Tuning a minibinder against a winged helix regulator

The surface this minibinder covers runs from a group of helices onto neighbouring strands, and it is dotted with positively charged arginines. It belongs to a winged helix-turn-helix transcriptional regulator from Micrococcales. The structures here are computed, so every effect on binding is a prediction, not a measurement.

Target: MPLSAARSSTGGATTASLELPTATLTHTAAVARLGYALSDHTRTRILLALREAPACPSDLAGALGVSRQVMSNQLSCLRGCGLVESVREGRRTWYRLADDSLAPALDQLLTLTLAVDPNCCGPECTCS

Starting binder: SQYGELAEMVLKYAKKYSEELYEEAKELIEKIEKFESKKVKDEFYDILNEIHINGKDPSKEFIEEILKDLKELLEEN

Predicted starting complex, target first:
């Protein structure tokens, strides 16, 4: 990149100027929305399936083994977060990732190795 | 029900445009909901999802396209 930088920390100028202005607020909101979407295993499975190809909602529900009601609820969330969009083809609806950058971003997330405390960030987690 | 919120949205927007469109939508939805075939249920579900394609207030013409798709599904089964 970067985006500048991506990297950016090279040059001395840097980090401070990247942290302050309006770009930080915009990118924080977008990343937070993605984080919210990924906090649910079913929504994550939907996004990973759509990363491979667009799909009809009935096919997604069947492939993931969830009811139509569960699928509708999760697609509503994903549309509201701006992560998926629906298009009409023939007389059926197809869902796809809303932005071309999402698939590469999901690819990178899949390479992560996280060392986590199994007693935190689960049902009994008290992180506040 | 498994279709409830999607069907309710189609009815809501049909009613905004006319009582005639609302009654047509209601009749189609009620008839299709009685089918037990997995094929019909899946196609019905995929058609109802069209209500979200424009993201906002669908036009009258778009609601009419949804009803045309429902009518075709009913006629084929």
């Amino acid at each position: 990149m970067p985006l500048s930088a991506a990297r950016s920390s090279t040059g001395g100028a840097t980090t401070a100027s990247l942290e302050l202005p309006t770009a930080t607020l915009t990118h924080t909101a977008a990343v937070a929305r993605l984080g919210y979407a990924l906090s649910d295993h079913t929504r994550t499975r939907i996004l990973l399936a759509l990363r491979e190809a667009p799909a009809c909602p009935s096919d997604l529900a069947g492939a993931l083994g969830v009811s139509r009601q569960v699928m509708s609820n999760q697609l509503s969330c994903l549309r509201g977060c701006g992560l998926v969009e629906s298009v009409r083809e023939g007389r059926r609806t197809w869902y796809r990732l809303a932005d071309d950058s999402l698939a590469p971003a999901l690819d990178q997330l899949l390479t992560l190795t996280l060392a986590v405390d199994p007693n935190c960030c689960g049902p009994e987690c008290t992180c506040s | 029900s498994q279709y409830g919120e999607l069907a309710e949205m189609v009815l809501k927007y049909a009613k905004k445009y006319s009582e005639e469109l609302y009654e047509e939508a209601k009749e189609l939805i009620e008839k299709i909901e009685k089918f037990e075939s997995k094929k019909v249920k899946d196609e019905f579900y995929d058609i109802l999802n069209e209500i979200h394609i424009n993201g906002k207030d669908p036009s009258k013409e778009f609601i009419e396209e949804i009803l045309k798709d429902l009518k075709e599904l009913l006629e084929e089964n």

The binder's third helix makes most of the contact. Its Tyr45 rests against target Pro57, Ser58 and Arg68, while its Asp46 hydrogen bonds to target Ser58 and Thr93. Acidic residues on the fourth helix form salt bridges with target Arg88 and Arg91. Each variant is made from the template, meaning the best design so far.

Q: What does Q2E do in the binder's N-terminal loop?

A: Predicted binding is stronger. Gln2 only brushes target Arg68 and Gln69, whereas Glu2 forms a salt bridge with Arg68, and binder Tyr3 settles against the same arginine. The new charge pair probably helps secure the loop. This variant becomes the template.

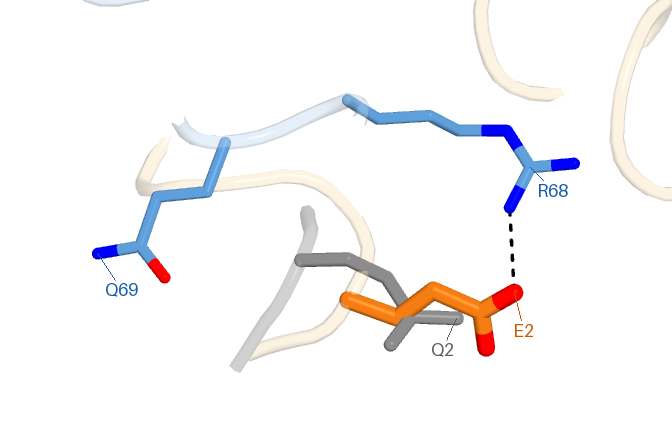
Q2E beside target Arg68 and Gln69, with the old side chain gray, the new one orange and target residues blue. Only one of the repeated predictions is pictured each time, with dashes for its possible hydrogen bonds; only those that persist from model to model count as bonds in the text.

Q: How do F44Y and H52K fare together in the third helix?

A: The variant ranks far lower. Neither Phe44 nor Tyr44 keeps a contact with the target. His52 lies against target Arg79 and hydrogen bonds to it, while Lys52 turns to target Asn73 and Ser76. Losing Arg79 may be the cost, though this pair alone cannot separate the substitutions. Neither is kept.

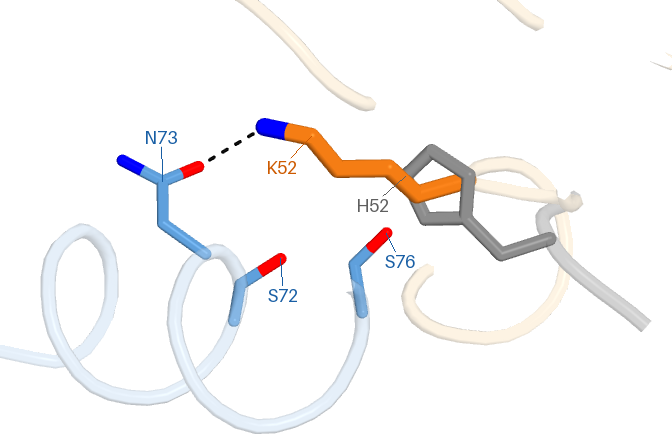
H52K with target Ser72, Asn73 and Ser76, the old binder overlaid on the new pose.

Q: What about Y45E in the third helix with D69L in the fourth?

A: Predicted affinity decreases sharply, and the binder can no longer be placed reliably. Tyr45 loses the ring that covers target Pro57, Ser58 and Arg68, and Asp69 loses the charge that pairs with target Arg88. Either loss could matter, and the template stays.

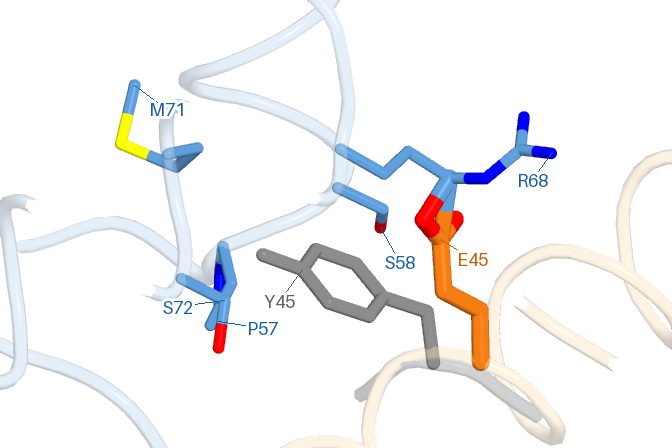
Y45E with target Pro57, Ser58, Arg68, Met71 and Ser72.

Q: What follows from D46V in the third helix and I53Q in the loop after it?

A: This pair is predicted to bind much worse, with no trustworthy pose. Valine cannot reproduce Asp46's side-chain hydrogen bonds to target Ser58, and glutamine is a polar replacement for Ile53, which nestles against the target's strands. Both are plausible causes, and both are discarded.

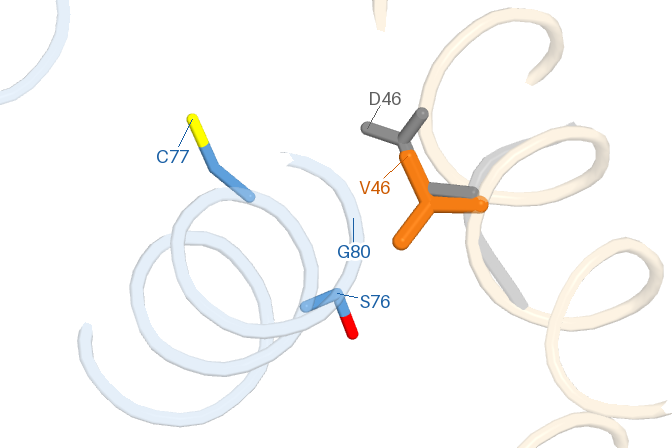
D46V with target Ser76, Cys77 and Gly80, the old binder overlaid on the new pose.

Q: What does H52K do alone?

A: The modelled interaction gets much weaker, so this substitution is harmful even without F44Y. Lys52 again leaves target Arg79 for Asn73 and Ser76. The binder shifts, and its Tyr45 lifts off target Pro57 and Ser58. A largely neutral histidine probably suits a neighbouring arginine better than a positive lysine does. His52 stays.

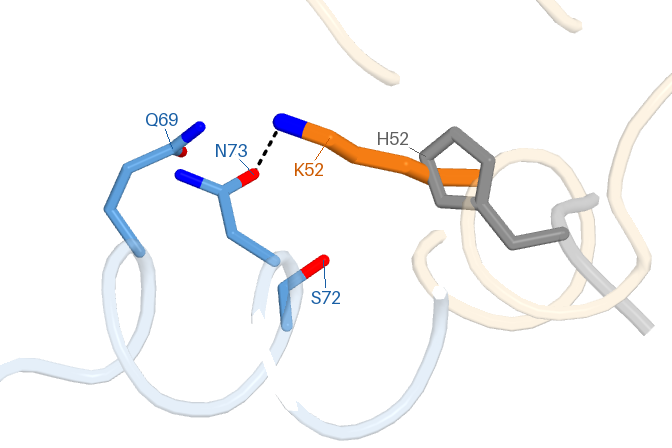
H52K with target Gln69, Ser72 and Asn73, the old binder overlaid on the new pose.

Q: How does the N-terminal loop respond to G4Q?

A: Predicted binding is far weaker. Gly4 grazes target Gln69, while Gln4 finds no lasting partner. The binder moves, losing packing at its Tyr3 and Tyr45. The loop may need glycine's small size or backbone freedom, although the contacts do not establish this. Gly4 is retained.

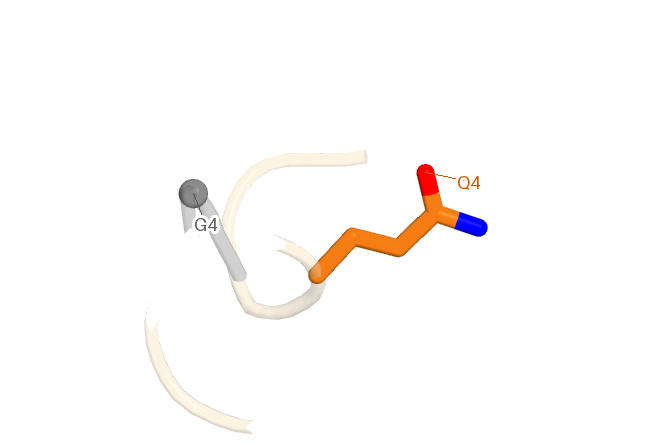
G4Q, with the old binder overlaid on the new pose.

Q: What happens with N49D in the third helix?

A: Predicted affinity increases. Like Asn49, Asp49 touches target Pro57 and Thr93 and hydrogen bonds to Tyr95, but it also packs against that tyrosine. Binder Glu2 gains a backbone hydrogen bond with target Gln69, and binder Lys41 meets target Arg68. Binder Tyr45 reaches target Met71 while giving up some hydrogen bonding. A negative charge of nearly unchanged shape plausibly suits this basic surface. N49D joins the template.

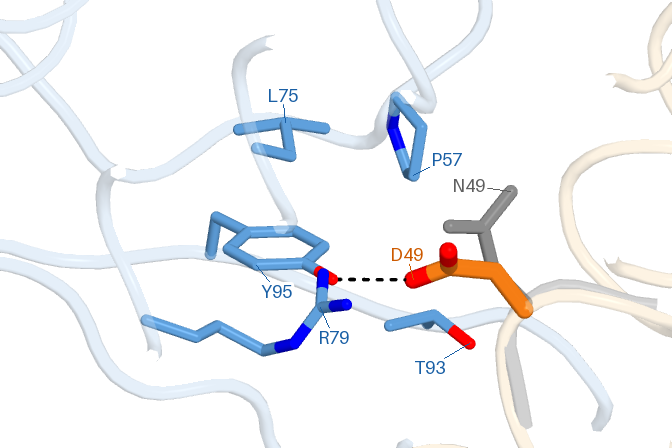
N49D with target Pro57, Leu75, Arg79, Thr93 and Tyr95.

Q: And K41L, earlier in the same helix?

A: It ranks far lower and is dropped. Lys41 leans on target Arg68 despite their shared positive charge, whereas Leu41 holds no stable contact. The binder shifts, and its Glu2, Tyr3 and Tyr45 all lose interactions. Any relief from repulsion seems to be outweighed by the poorer fit.

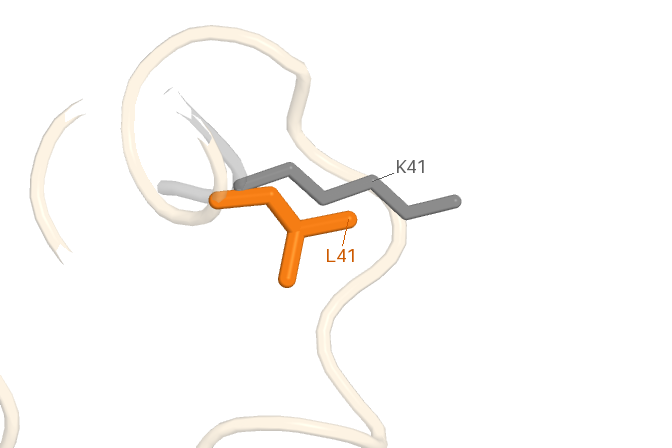
K41L, with the old binder overlaid on the new pose.

Q: What if K41E is combined with D49T?

A: The combination is predicted to bind much worse. Glu41 hardly reaches target Arg68 despite its opposite charge. Thr49 keeps target Pro57 but loses Thr93 and Tyr95, and binder Asp46 loses its backbone pairing with Thr93. Blame cannot be assigned to just one substitution, and the template keeps Lys41 and Asp49.

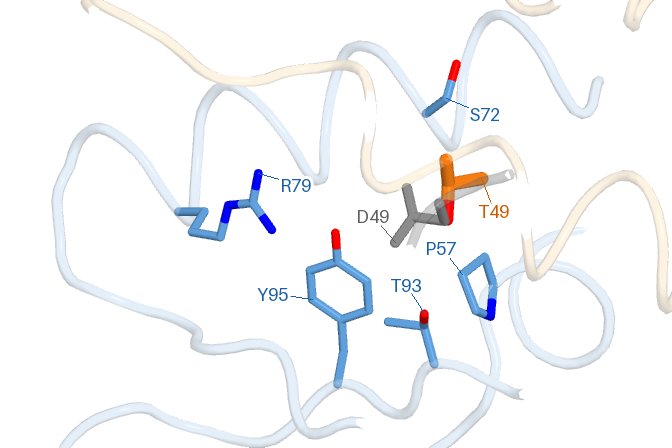
D49T with target Pro57, Ser72, Arg79, Thr93 and Tyr95.

Q: What is the effect of E2M in the N-terminal loop?

A: Predicted affinity decreases steeply, leaving no dependable pose to inspect. Uncharged methionine cannot form Glu2's salt bridge with target Arg68. Glutamine also lacks that charge yet allows a pose in the starting design, so methionine's hydrophobic character may contribute too. Glu2 remains.

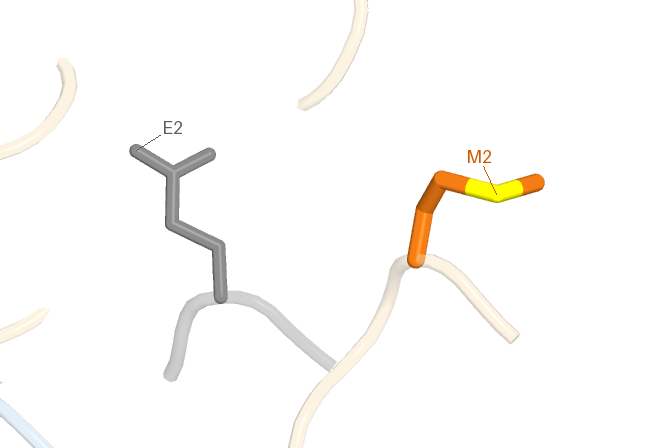
E2M, with the old binder overlaid on the new pose.

Q: How does I53L, a swap between isomers, turn out?

A: Predicted binding is weaker. Leu53 still lies against target Ser86, Val87 and Arg88, but misses Thr93, which Ile53 reaches. Isoleucine branches closer to the backbone and seems to fit these strands better, so it stays.

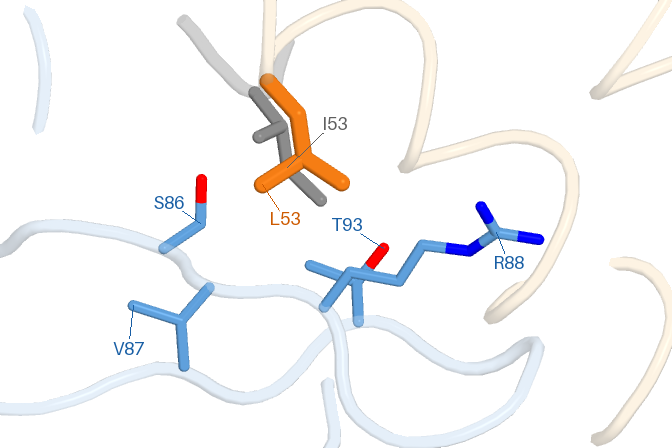
I53L with target Ser86, Val87, Arg88 and Thr93.

Q: What does E65K do in the fourth helix?

A: The modelled interaction gets far weaker. Glu65 forms a salt bridge with target Arg88, while Lys65 puts a positive charge against it. Repulsion is the likely cause, and binder Glu2, Lys41 and Tyr45 lose contacts as well. The substitution is left behind.

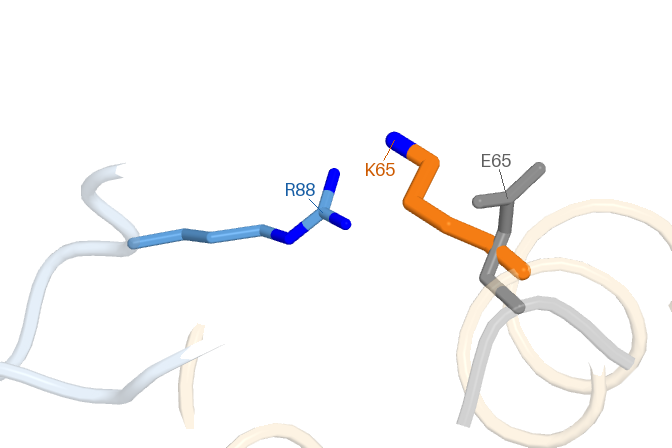
E65K with target Arg88.

Q: Where does K41R, back in the third helix, rank?

A: Far lower, and the binder's placement becomes uncertain. Arginine retains the charge of Lys41, but its broader tip may be harder to fit beside target Arg68. Since variants with neutral, negative and positive replacements all fare badly, charge alone cannot explain this position. Lys41 stays.

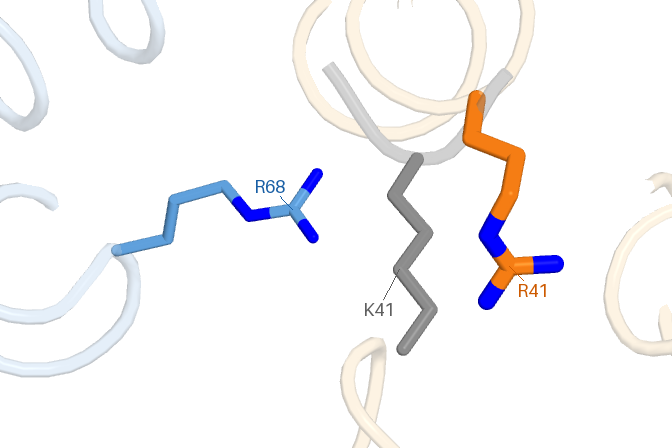
K41R with target Arg68.

Q: What comes of pairing Y45F with E50Q in the third helix?

A: The variant is predicted to bind better. Phe45 gives up tyrosine's hydrogen bond to target Ser72 but preserves the packing on Pro57, Ser58, Arg68, Met71 and Ser72. Gln50 trades Glu50's salt bridge with target Arg88 for a hydrogen bond and adds another to the backbone of target Arg91. The ring appears to matter more than its hydroxyl, but neither substitution can take sole credit. Both enter the template.

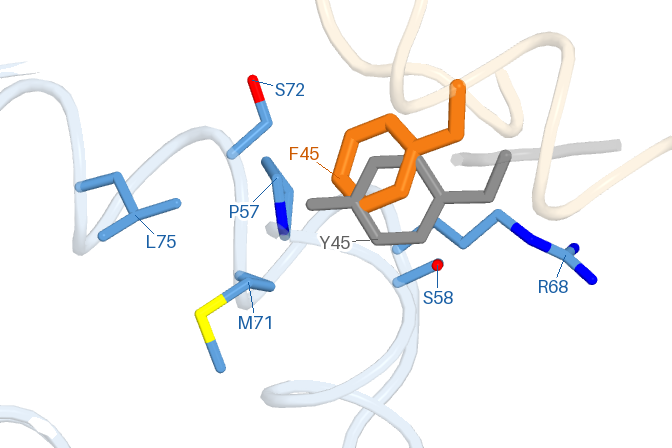
Y45F with target Pro57, Ser58, Arg68, Met71, Ser72 and Leu75.

Q: What about K38E, also in the third helix?

A: Predicted affinity is essentially unchanged. Lys38 only skims target Arg68, and Glu38 forms a salt bridge with it. That arginine already pairs with binder Glu2 and Asp42, so another acid may add little. The template keeps Lys38.

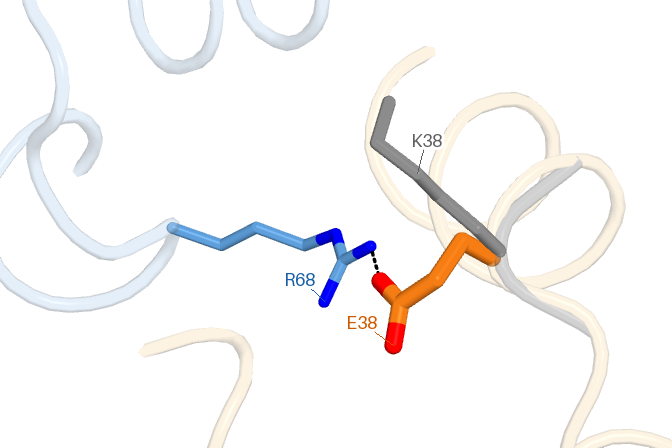
K38E with target Arg68.

Q: How does S1T fare at the binder's N-terminus?

A: It ranks about the same and is not adopted. Both Ser1 and Thr1 make only glancing contact with target Gln69, so the extra methyl group probably has little to do.

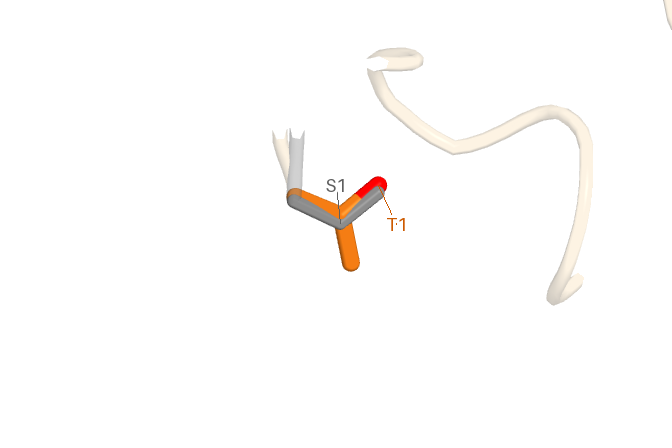
A close-up of S1T.

The best design is the Y45F and E50Q variant, which also carries Q2E and N49D. It ranks far higher than the starting binder, and its interface is predicted with confidence.

Final binder: SEYGELAEMVLKYAKKYSEELYEEAKELIEKIEKFESKKVKDEFFDILDQIHINGKDPSKEFIEEILKDLKELLEEN

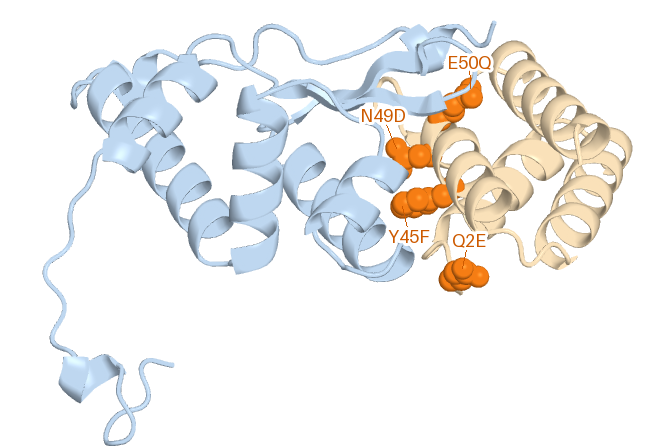
The final complex, with the target pale blue, the binder pale orange and side chains that differ from the start as orange spheres.

Against this target, the predictions favor a central helix with an aromatic ring at binder position 45, covering the patch around target Pro57 and Met71. Beside it, they favor short acids, with binder Asp46 bonding to target Ser58 and binder Asp49 to target Tyr95. Binder Gln50, tested only alongside Phe45, offers hydrogen bonds to target Arg88 and Arg91. Binder His52 suits target Arg79, and binder Ile53 supplies a branched hydrophobic fit against the strands.

Around that core, the predictions favor acids facing arginines, notably binder Glu2 at target Arg68 and binder Glu65 at target Arg88, although an extra salt bridge does not always help. They argue against lysine at binder positions 52 and 65, and against replacing binder Gly4 or Lys41, both of which appear to matter more than their modest contacts suggest.